# Fitting a helical minibinder to ribosomal protein uL10

The target is large ribosomal subunit protein uL10 from a Cloacimonadota bacterium: MEQKAVNPRNIENVQKLKERLDEAKAIVLVDYKGISVKEDTDLRSKFRDNKVDYFVAKNTLLKLAVKDLSIEGLDEYLVGPTAIAVSKEDEVTPPKLISDFMKSLPDEKDFFKFKVGIIDDQLMDVQELERIVNLPSKQELLAQVVRSFNSPISGLVYTLNSILQKLVLVLNEIKNKQQS

The starting design is a 70-residue minibinder: MLRDLIINRINLRLILDAVAEFIKNLKKKLKESKDDDAEEIEEKIEAAEELYQFAEQMEEAYTKAIKALQ

The site is mostly helical and largely nonpolar. Binder helix 1 passes the target's charged D120, E128 and R131, then follows a hydrophobic surface from L135 to F149. Binder helix 2 covers target residues from F149 to I174. Throughout, positions up to 70 belong to the binder and higher numbers to the target.

All structures and binding effects here are computed, not measured. Each trial mutates the best design so far, the incumbent, and is judged against it.

## Along helix 1

Trial 1 makes I7->D + R9->K + L12->R. I7 rests against target M124, E128, R131 and I132, R9 forms a salt bridge with D120, and L12 grazes L160 and I163. The result is a large predicted loss, and the binder can no longer be placed reliably. Putting charges against nonpolar side chains is a likely cause, although no single mutation can be blamed.

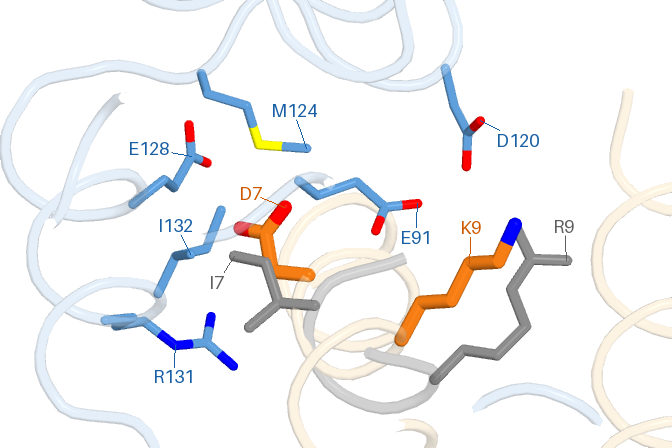
I7->D and R9->K, overlaid on the earlier pose, with old side chains gray, new ones orange and target E91, D120, M124, E128, R131 and I132 blue. In every panel, a dashed line is a polar contact in that particular model; only those that persist from model to model count as bonds in the text.

Trial 2 combines L5->D + N11->S + V19->P. L5 contacts target V170, N11 meets L135 and I163, and V19 just reaches V145. The set is predicted to be severely damaging, leaving no dependable binding geometry. Proline may disrupt the middle of the helix, and aspartate is a poor partner for valine, but their effects are not separated.

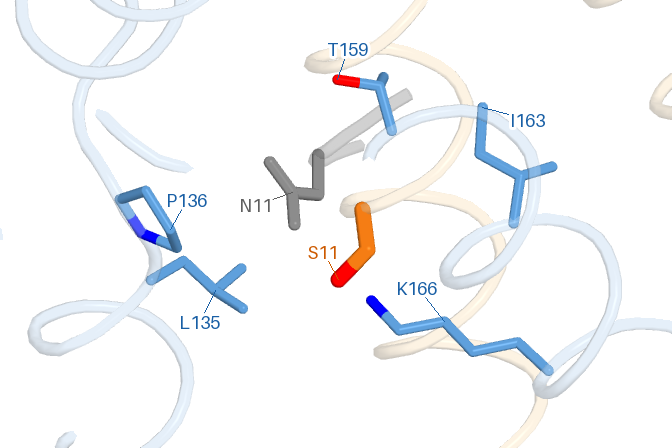
N11->S beside target L135, P136, T159, I163 and K166.

## Across the target's helical surface

Trial 3 tests A61->K, where alanine lightly touches target L167. The mutation is predicted to be neutral, so the starting design remains the incumbent. Lysine makes the same marginal contact, suggesting that its charge can stay in solvent.

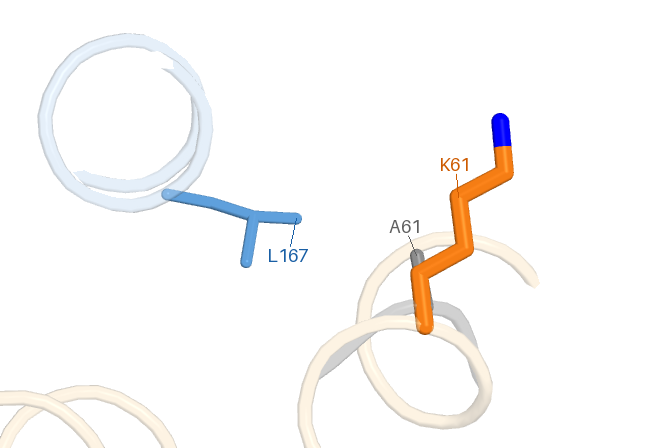
A61->K near target L167.

In trial 4, F22->Y alters a ring that lies on target V145, V146 and F149. Tyrosine is predicted to be tolerated, without advantage, and is not kept. It retains those partners, so the shared aromatic ring probably does the work.

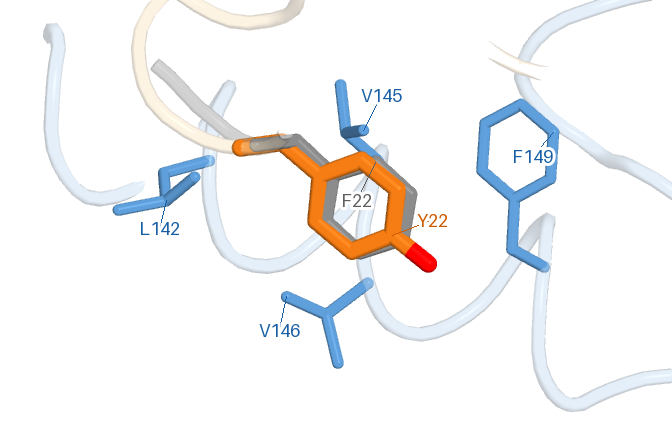
F22->Y among target L142, V145, V146 and F149.

Trial 5 introduces N8->D at the fringe of target R131, I163 and K166. The predicted effect is negligible, and the incumbent stands. Aspartate forms salt bridges with R131 and K166, while binder N11 loses its packing on I163. That loss, or the cost of stripping water from the charges, may offset the new pairs.

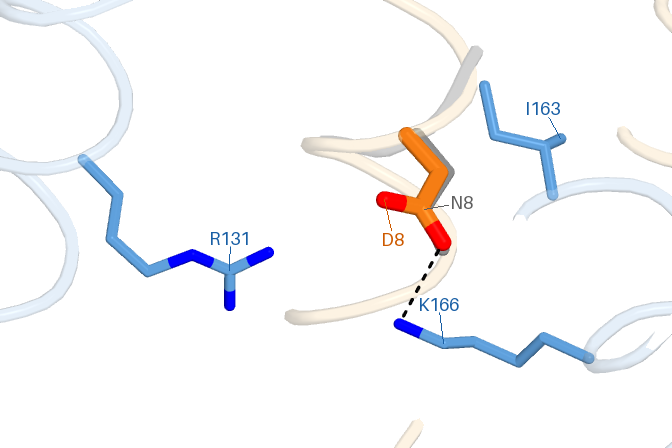
N8->D with target R131, I163 and K166.

Trial 6 makes Y62->R. The tyrosine lies against target I163 and L167 and hydrogen-bonds to the I163 backbone. Neither a gain nor a loss is predicted, and tyrosine stays. Arginine keeps only the L167 contact, which suggests that the hydrogen bond is dispensable.

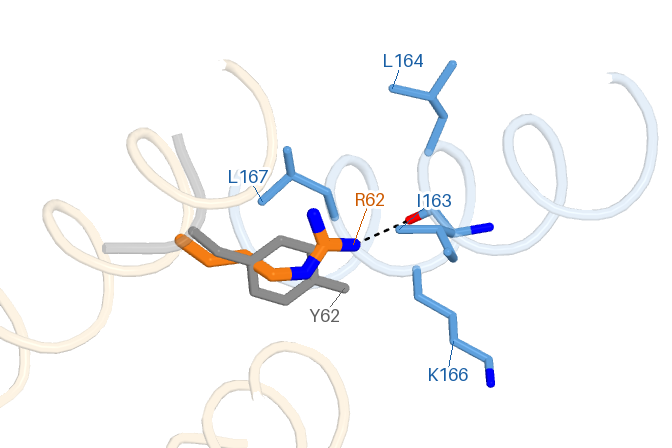
Y62->R beside target I163, L164, K166 and L167.

Trial 7, E21->D, shortens a side chain that touches target K138 and L142 and pairs with the lysine's charge. It is predicted to be neutral and is set aside. The salt bridge survives without the packing, so that packing apparently contributes little.

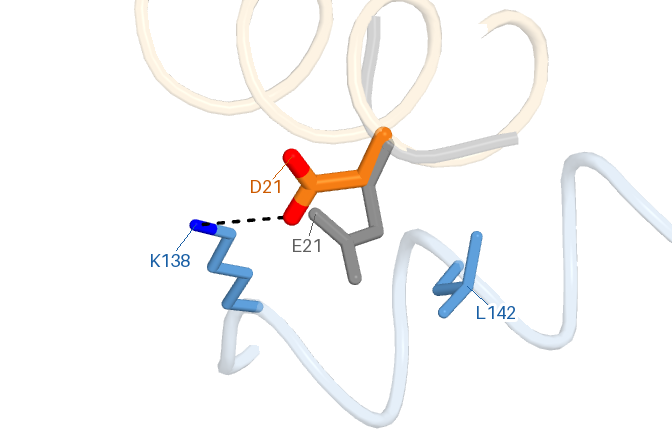
E21->D with target K138 and L142.

Trial 8 combines D4->N + A18->I + A65->G. D4 forms a salt bridge with target R131, A18 sits against L141, and A65 skims L167 and L171. Together they are predicted to destabilize the complex greatly, and no trustworthy pose emerges. Isoleucine may crowd a space suited to alanine, though the lost charge and a helix-loosening glycine could also contribute.

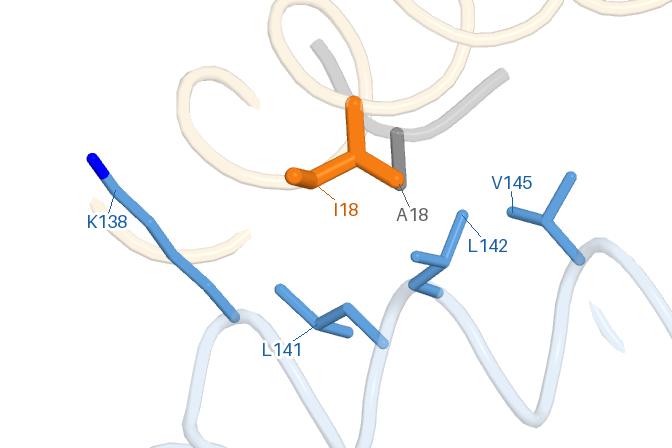
A18->I among target K138, L141, L142 and V145.

## Around target M124, L135 and L142

Trial 9 makes N25->Q, at a position in faint contact with target L142. With no appreciable predicted effect, the starting design is still the incumbent. Glutamine engages the leucine no more closely, perhaps because an amide offers it little.

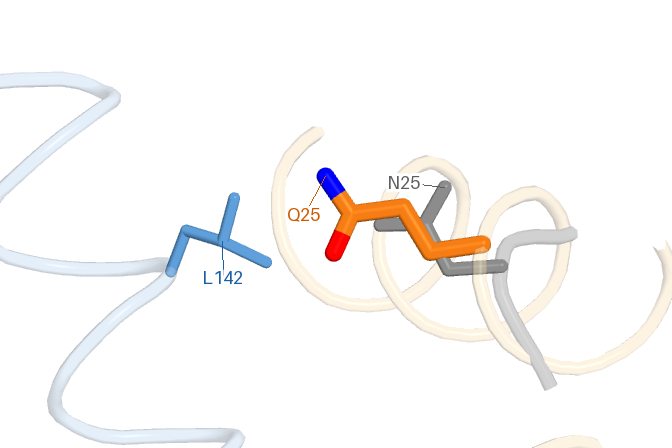
N25->Q near target L142.

Trial 10 tests N11->Y, where asparagine lies between target L135 and I163. The mutation is predicted to be beneficial, and the variant becomes the incumbent. Tyrosine keeps both partners and also reaches P136 and T159. Its ring probably covers a largely nonpolar patch that the small amide leaves open.

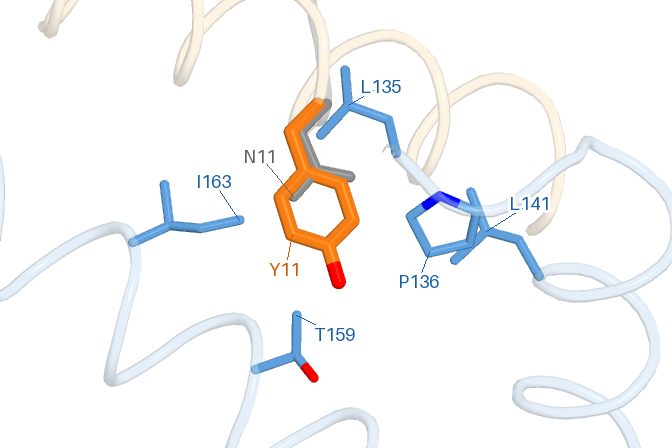
N11->Y among target L135, P136, L141, T159 and I163.

Trial 11 makes R3->P + V19->I + N25->M. In the incumbent, R3 contacts target M124 and forms a salt bridge with E128, V19 rests on V145, and N25 grazes L142. The outcome is a predicted gain, and all three mutations are carried forward. P3 lies against Q122, M124 and E128 without the salt bridge, I19 keeps V145, and M25 settles onto L142. Better nonpolar coverage may explain the gain, but the credit cannot be divided. Proline probably fits here because a helix's first turn does not need the backbone NH that proline lacks.

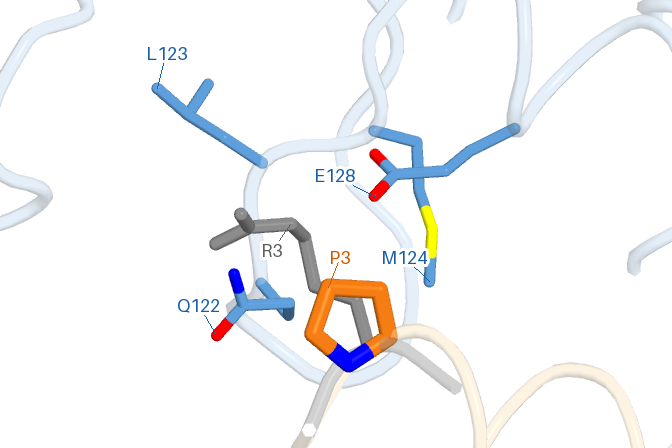
R3->P beside target Q122, L123, M124 and E128.

## Helix 2 and the rim of the interface

Trial 12, A61->G, removes a methyl group that only brushes target L167. It is predicted to be tolerated but is not adopted. Glycine remains marginal to L167, and binder D4 gains a salt bridge with K166. As with lysine, the side chain at 61 seems to matter little.

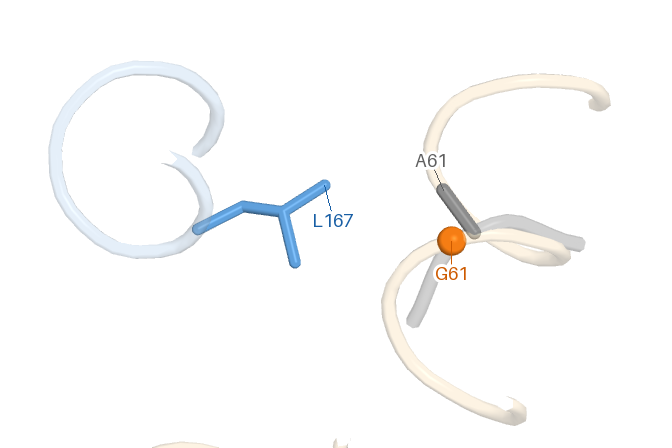
A61->G near target L167.

Trial 13 makes A55->V, where alanine scarcely reaches target L160. The predicted effect is positive, giving a new incumbent. Valine packs against L160, plausibly filling a gap with its extra methyl groups. Other contacts shift too and may contribute: binder D4 pairs with K166 and N8 meets I163, while I15 leaves L160 and L51 leaves L156.

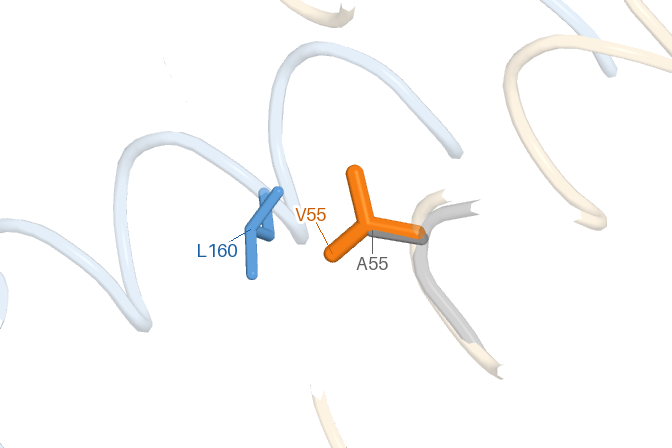
A55->V beside target L160.

Trial 14 tests D17->E at a position with no persistent target contact. The mutation is predicted to be neutral and is dropped. Glutamate finds no steady partner either, as expected for a side chain facing solvent.

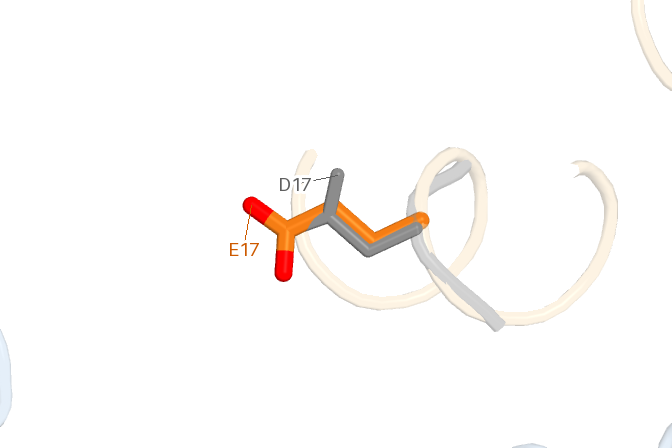
D17->E, with no target residue near enough to be drawn.

Trial 15 combines N8->Y + A47->G + E49->K. N8 now touches target I163, A47 touches F149, and E49 has no lasting partner on the target. The net predicted effect is negligible, and the incumbent stands. Y8 contacts I163 and K166, G47 largely loses F149, and K49 remains unengaged. Opposing effects may cancel, or each may simply be small.

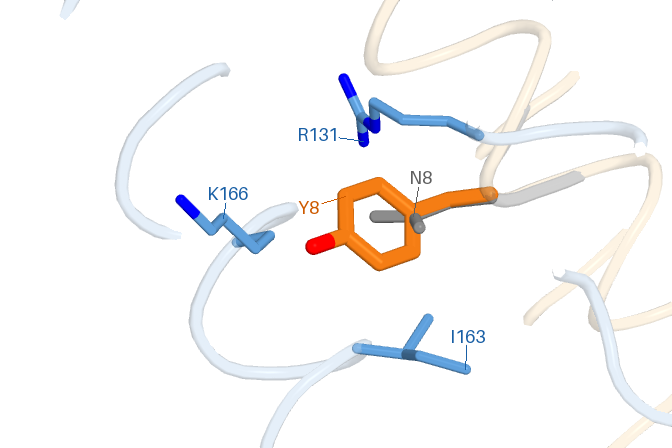
N8->Y with target R131, I163 and K166.

## The whole interface

The best design carries R3->P + N11->Y + V19->I + N25->M + A55->V, a large predicted gain over the start: MLPDLIINRIYLRLILDAIAEFIKMLKKKLKESKDDDAEEIEEKIEAAEELYQFVEQMEEAYTKAIKALQ

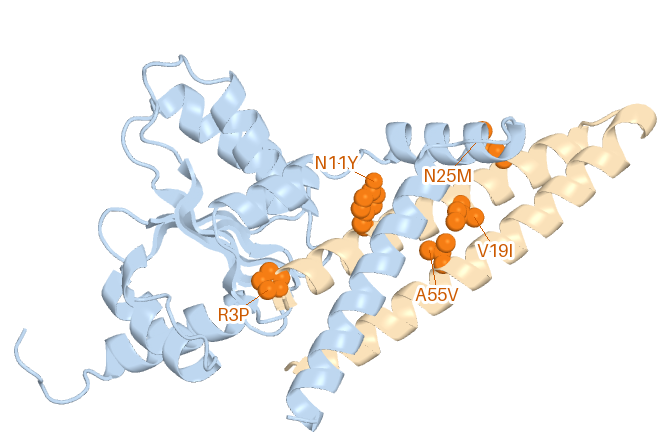
The final complex, with the target pale blue, the binder pale orange and side chains that differ from the start as orange spheres.

The predictions favor an extended nonpolar face across both binder helices. I7, I10 and L14 cover the target's M124, I132 and L135 patch, an aromatic ring at 22 covers V145, V146 and F149, and M58 meets L160, I163 and L164. The clearest preferences are tyrosine at 11 and valine at 55, both of which enlarge existing contacts. P3, I19 and M25 are supported only as a group.

Binder D4, R9 and R13 complement target R131 and K166, D120, and E91, respectively, but extra salt bridges from position 8 bring no predicted benefit. The damaging combinations suggest, without isolating a culprit, what to avoid: charges at nonpolar positions 5, 7 and 12, bulk at 18, and proline in the middle of helix 1.